# Side-chain choices in a minibinder against ribosomal protein bS6

The target is small ribosomal subunit protein bS6 from Levilactobacillus brevis.

Target sequence: METTKYEITYIIRPDLDDAAKTALVERFDKILTDNGAELINSKDWSKRRFAYEIGGFNEGIYHVITLNATDDKGLNEFDRLAKINDSILRHMIVKRED

Starting binder: GPKPYKIVIVDENGEASELLFSSVDEFLEEAEEYRDYRPADIHIFEDGDGYAVLAQLKVGDGDVWFFARAKTEEEAEEIKEELEEIFSQ

All structures and changes in binding described here are computed predictions, not measurements.

## The central sheet

Round 1 puts isoleucine in place of both Ala52 and Trp65 of the binder. Ala52 rests on target Trp45, while Trp65 covers target Thr9, Ile11 and Met92. Once these substitutions are made, the predicted interaction is undermined, so the starting design remains the current lead. The variant has no reliable placement on the target. Isoleucine may be too bulky at one site or too small at the other.

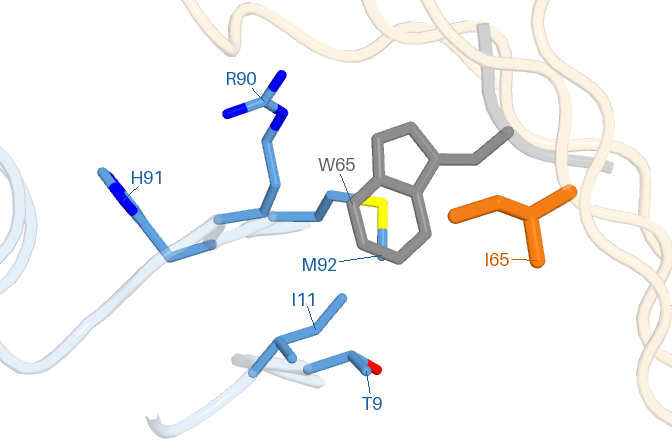
Isoleucine (orange) in place of binder Trp65 (gray), with target Thr9, Ile11 and Met92 among the residues in blue. The close-ups each come from a single predicted structure, whose polar contacts are dashed; only those that persist from model to model count as bonds in the text.

Round 2 tries asparagine in place of His43 and tyrosine in place of Phe45. Both original residues lie against target Arg48, and Phe45 also meets target Trp45 and Tyr62. Modelled with the target, this variant is seemingly a weaker binder. Its contacts are too uncertain to read, but a smaller side chain at 43 or an added hydroxyl at 45 could suit this aromatic patch poorly.

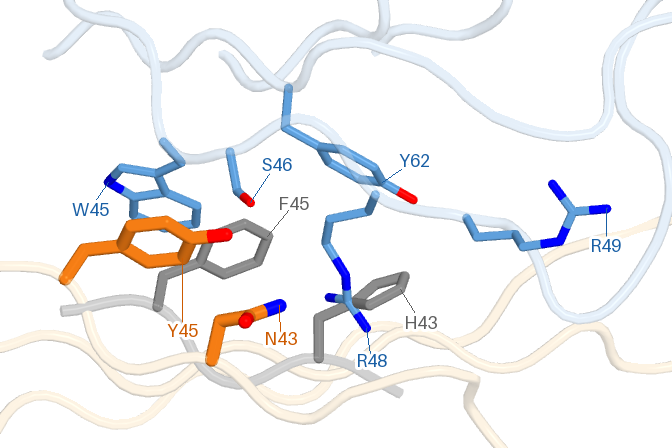
Asparagine and tyrosine in place of binder His43 and Phe45, near target Trp45, Arg48 and Tyr62.

Round 3 brings aspartate in place of Lys6, which sits near the similarly charged target Arg96, and leucine in place of Trp65, over the target's Met92 patch. From what the model says, the pair likely diminishes binding. No dependable bound arrangement emerges. Reversing the charge could ease repulsion, but any benefit may be outweighed by losing the broad indole ring.

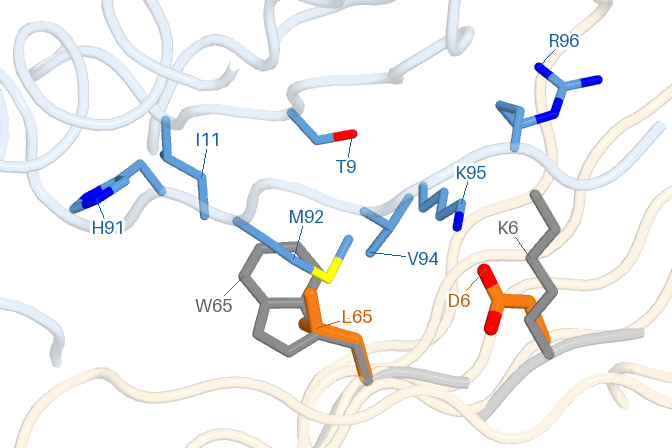
Aspartate and leucine in place of binder Lys6 and Trp65, overlaid on the earlier design's pose near target Ile11, Met92 and Arg96.

Round 4 has glutamate in place of Lys6, beside target Arg96, and isoleucine in place of Phe45, against target Trp45, Arg48 and Tyr62. When these enter the current lead, predicted binding declines, and the binder's position becomes uncertain. Together with round 2, this suggests a preference for phenylalanine at 45, although losing Lys6 could also be responsible.

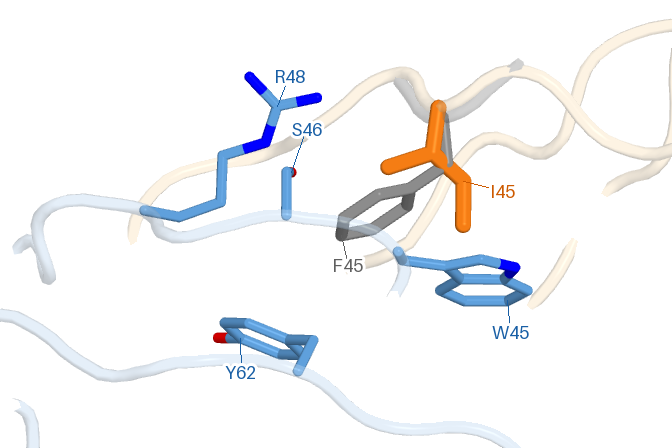
Isoleucine in place of binder Phe45, superimposed on the earlier design's pose beside target Trp45, Arg48 and Tyr62.

Round 5 sets threonine in place of Val8, which nestles against target Met92 and Val94. The modelled complex is likely looser than with the current lead, and its geometry cannot be trusted. Threonine has nearly the shape of valine, with a hydroxyl replacing a methyl, so the probable cost is burying a polar group against greasy side chains.

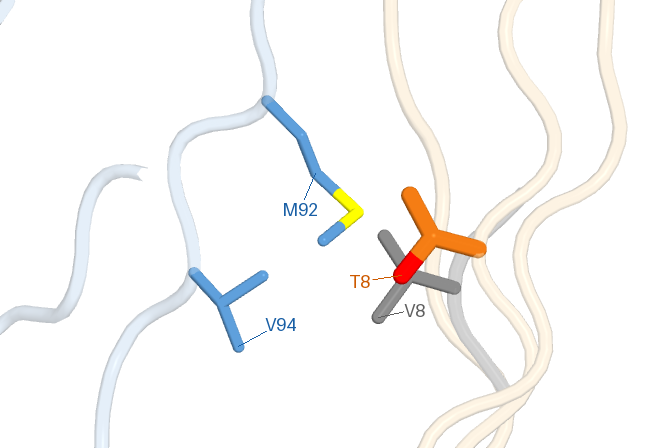
Threonine in place of binder Val8, next to target Met92 and Val94.

## The target's Tyr52 loop and Met92 strand

Round 6 puts glycine in place of Pro39, a binder loop residue that only grazes target Ala51 and Tyr52. This seems not to matter for predicted binding, and the current lead keeps its proline. Glycine brushes the same residues, which suggests that the ring adds little to the interface.

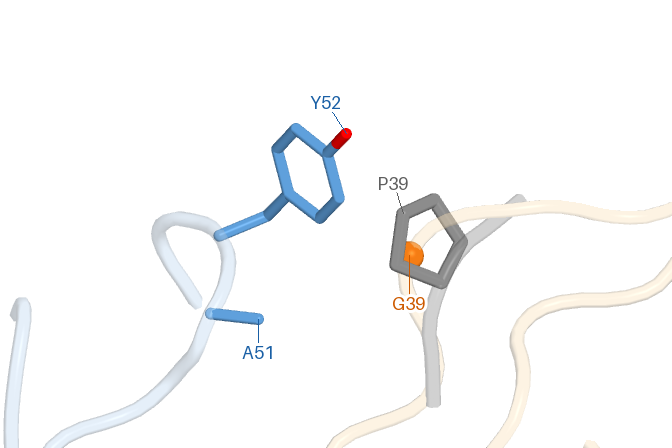
Glycine in place of binder Pro39, beside target Ala51 and Tyr52.

Round 7 tests glutamine in place of Ala16, which scarcely reaches target Ile93. With this substitution, the predicted interaction is strengthened, and the variant becomes the current lead. Gln16 lies against target Met92 and hydrogen bonds to the backbone of target Ile93. Its longer reach and polar tip apparently outweigh losses elsewhere: binder Asn13 gives up its backbone hydrogen bond to target Lys83, and binder Trp65 its packing against target Thr9.

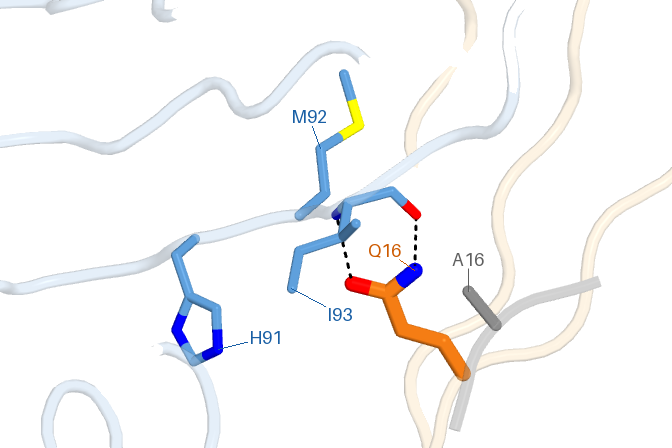
Glutamine in place of binder Ala16, with target His91, Met92 and Ile93.

Round 8 combines glutamate in place of Gly48 with tyrosine in place of Phe67. The glycine has only marginal contact with target Lys43, as does the phenylalanine with target Glu7 and Trp45. In the modelled complex, this variant is seemingly a far stronger binder, and both substitutions are carried forward.

Tyr67 hydrogen bonds to target Glu7 and presses against target Glu7, Met92 and Val94, while Glu48 forms a salt bridge with target Lys5. Binder Asp49 now pairs with target Lys5 and Arg96, and binder Trp65 regains target Thr9, although binder Gln16, Leu20 and Asp41 lose some packing. Tyrosine plausibly suits a spot where hydrophobic surface borders a carboxylate, and a more acidic loop suits its basic neighbours. The gain cannot be assigned to either alone.

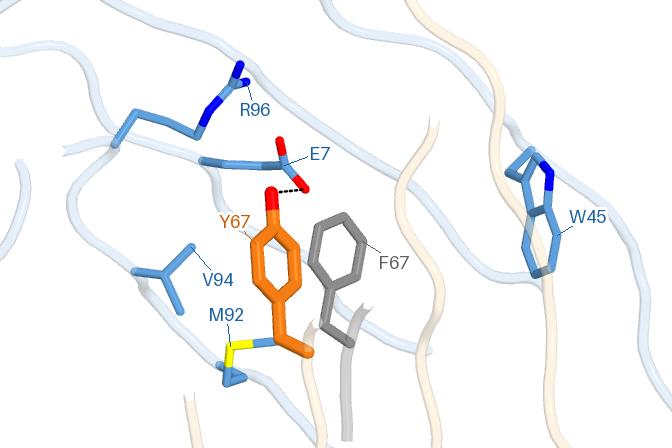
Tyrosine in place of binder Phe67, among target Glu7, Trp45, Met92 and Val94.

Round 9 introduces proline in place of Arg38, a loop residue with no lasting target contact. According to the model, this likely enhances binding, and the proline joins the current lead. The backbone at 38 now hydrogen bonds to target Tyr52. Proline restricts backbone motion, so it may hold the loop in a shape that fits the target.

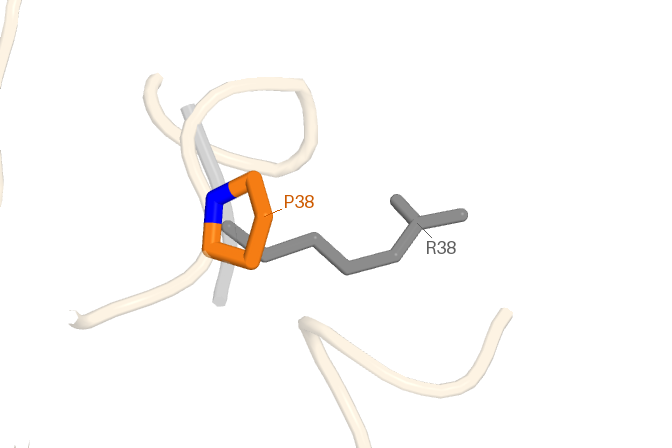
Proline in place of binder Arg38, with no target residue near enough to draw.

Round 10 uses isoleucine in place of Val10 and leucine in place of Gln56. Val10 has no consistent partner, and Gln56 skims target Ile11, Tyr52, Ile54, Tyr62 and Arg90. When both are introduced, computed binding improves, and this becomes the current lead.

Leu56 settles against target Ile54, while Ile10 just reaches target His91 and Met92. Binder Ala40 also gains packing against target Phe50, and the backbone of binder Ile42 bonds to target Arg48. A better hydrophobic match at 56 is a reasonable explanation, though neither substitution is tested separately.

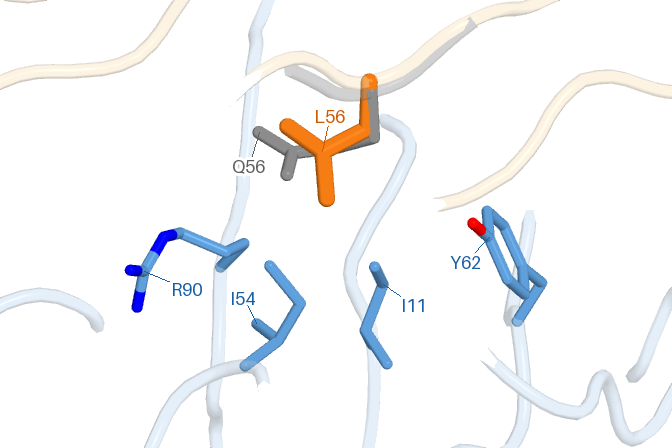
Leucine in place of binder Gln56, with target Ile11, Ile54, Tyr62 and Arg90.

## Around the target's Arg48

Round 11 puts glutamate in place of both Pro38 and Asp41. The backbone of Pro38 bonds to target Tyr52. In the current lead, Asp41 leans on target Arg48, forms a salt bridge with it and hydrogen bonds to target Tyr62. The predicted complex is likely looser than before, so neither substitution is kept.

Glu38 retains the backbone bond, but Glu41 keeps only the packing against Arg48. Binder Ile42 loses its bond to that arginine, and binder Leu56 its packing against target Ile54. A more flexible loop, or an acid too long for its site, may be disturbing this edge.

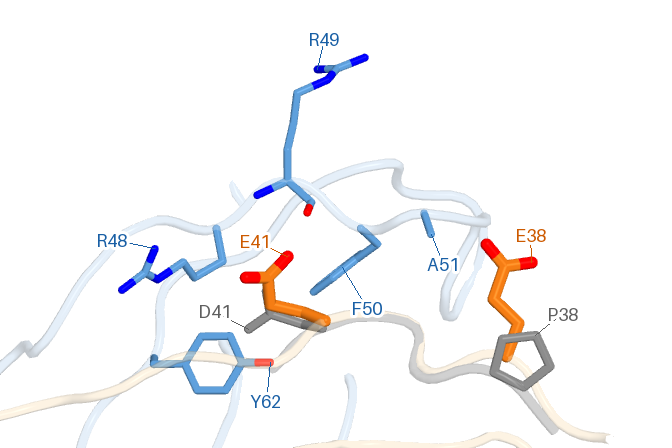
Glutamate in place of binder Pro38 and Asp41, near target Arg48, Phe50 and Tyr62.

Round 12 has asparagine in place of Asp36, which makes no regular target contact, and serine in place of Asp41, the partner of target Arg48 and Tyr62. The pair seems to make little difference to predicted binding, and the current lead stands.

Ser41 hydrogen bonds to the backbone of target Ala51. Binder Pro38 and Ala40 lose contacts with the target's Tyr52 loop, while binder Lys6, His43 and Ile44 gain polar contacts with target Glu97, Arg49 and Arg48, respectively. These trades may cancel out. The Asp41 salt bridge thus looks replaceable, and its loss alone is unlikely to explain round 11.

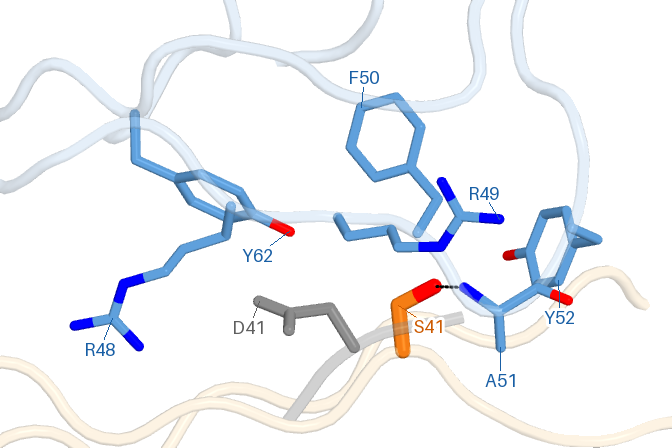
Serine in place of binder Asp41, beside target Arg48, Ala51 and Tyr62.

Round 13 tries isoleucine in place of His43, which now hydrogen bonds to target Trp45 and sits against target Trp45, Arg48 and Tyr62. Once it is made, the predicted interaction is preserved, and the current lead retains histidine. Ile43 covers the same residues without the hydrogen bond, so packing may be what counts here. Elsewhere, binder Lys6 and Glu48 gain salt bridges, binder Leu54 shifts from target Tyr62 to Met92, and the round 10 gains at binder Ala40 and Ile42 disappear.

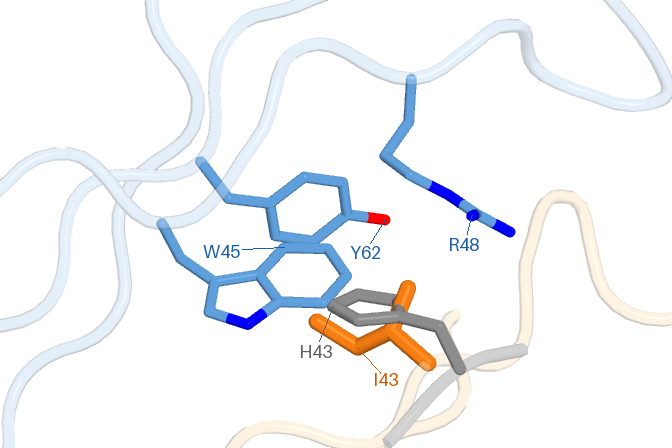
Isoleucine in place of binder His43, with target Trp45, Arg48 and Tyr62.

Round 14 repeats isoleucine in place of His43 on that patch and adds tyrosine in place of Pro2, which lightly touches target Glu97 and Asp98. As modelled, the variant is seemingly no different as a binder, and it is not adopted. Ile43 packs as before, and Tyr2 stays as peripheral as the proline, presumably because this acidic tail offers a ring little to rest on.

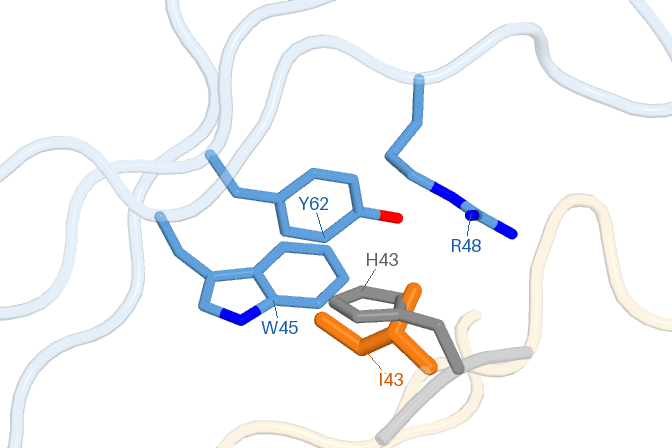
Isoleucine in place of binder His43 in the double variant, near target Trp45, Arg48 and Tyr62.

## The target's Arg90 region and acidic tail

Round 15 sets tyrosine in place of Trp65, which in the current lead spans target Thr9, Ile11, Arg90, His91 and Met92. The model indicates that this likely diminishes binding, so tryptophan stays. Of those partners, Tyr65 keeps only Met92, and binder Arg69 stops packing against target Arg96. Being aromatic is apparently not enough: the patch seems to need the breadth of an indole, consistent with rounds 1 and 3.

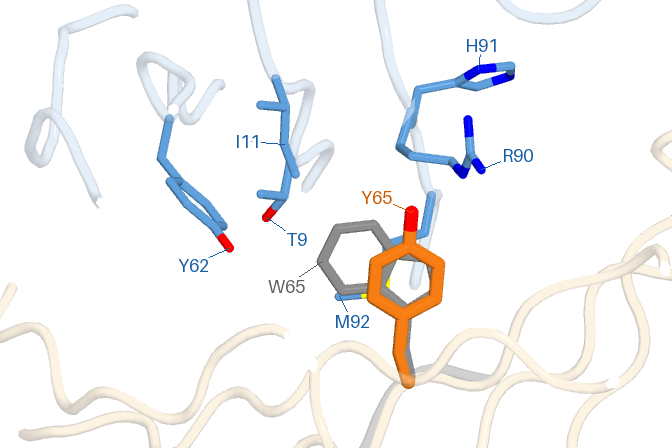
Tyrosine in place of binder Trp65, with target Thr9, Ile11, Arg90 and Met92.

Round 16 puts glutamate in place of Lys3, which lies along target Glu97 and shares a backbone-to-backbone hydrogen bond with it. When this enters the current lead, predicted binding holds steady, and the substitution is not kept. Glu3 loses those contacts and brings a like charge near Glu97, while binder Pro2 gains packing there. This end of the binder may be flexible enough to absorb the change.

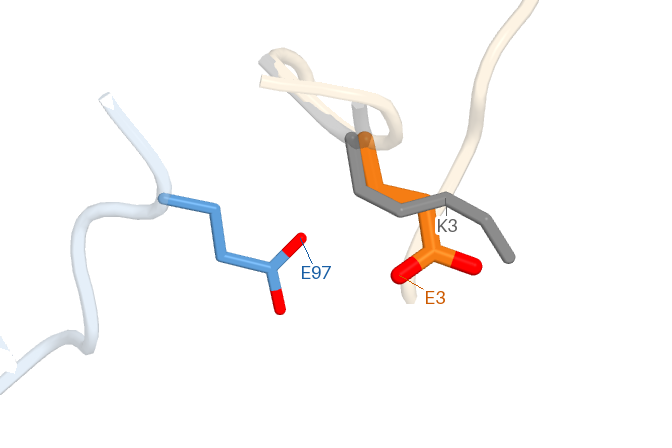
Glutamate in place of binder Lys3, next to target Glu97.

Round 17 pairs asparagine in place of Leu20 with glutamine in place of Lys58. Leu20 grazes target Glu97, while Lys58 rests on target Tyr52 and Ile54 and makes a backbone hydrogen bond to that tyrosine. The modelled complex is likely no different from the current lead's, and neither substitution is retained. Asn20 remains marginal. Gln58 preserves the lysine's contacts and adds a hydrogen bond to target Arg90, and binder Lys6 and Arg69 gain contacts with the target's tail. The contacts do not explain why these additions bring no predicted benefit.

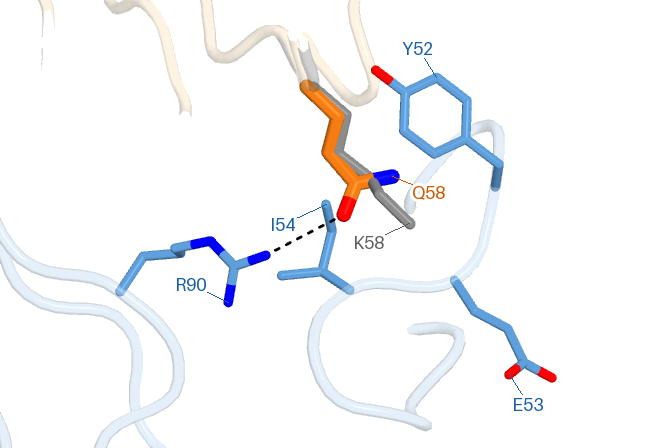
Glutamine in place of binder Lys58, with target Tyr52, Ile54 and Arg90.

## The whole interface

The best design overall is the one from round 10, predicted to bind far better than the start. It carries the substituted residues Ile10, Gln16, Pro38, Glu48, Leu56 and Tyr67.

Final binder: GPKPYKIVIIDENGEQSELLFSSVDEFLEEAEEYRDYPPADIHIFEDEDGYAVLALLKVGDGDVWFYARAKTEEEAEEIKEELEEIFSQ

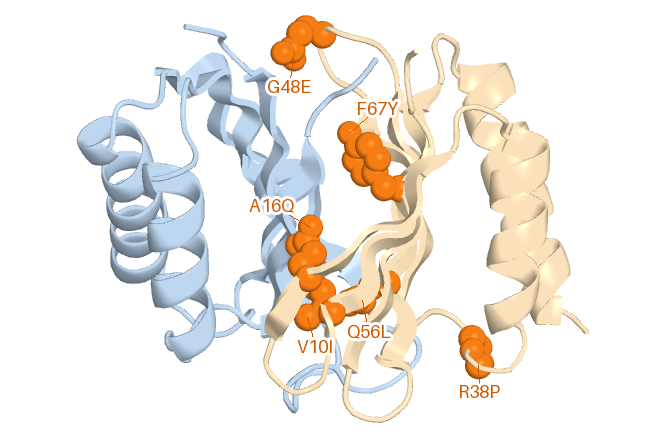
The final complex, with the target pale blue, the binder pale orange and side chains that differ from the start as orange spheres.

The predictions favor broad nonpolar cover of the target's sheet around Met92. On the binder, that means tryptophan at 65 and a hydrophobic residue such as valine at 8, each supported by a single substitution. Binder Phe45 and either histidine or isoleucine at 43 cover the neighbouring patch around target Trp45, although the evidence for Phe45 comes only from paired changes.

Around this core, they favor glutamine at binder position 16 to reach the target's backbone, and proline at 38, probably to shape the loop. Tyrosine at 67, facing target Glu7, and glutamate at 48 together give the largest predicted gain. In the final model, however, it is binder Asp49 rather than Glu48 that pairs with target Lys5. Leucine at 56, against target Ile54, is favored in combination with isoleucine at 10.

Binder positions 2, 3, 20, 36, 39 and 58 tolerate the substitutions tried, as does 41 with serine, and extra polar contacts at the rim do not reliably improve predicted binding. The predictions argue against shrinking the side chain at 65, placing a hydroxyl at 8, or putting glutamate at both 38 and 41.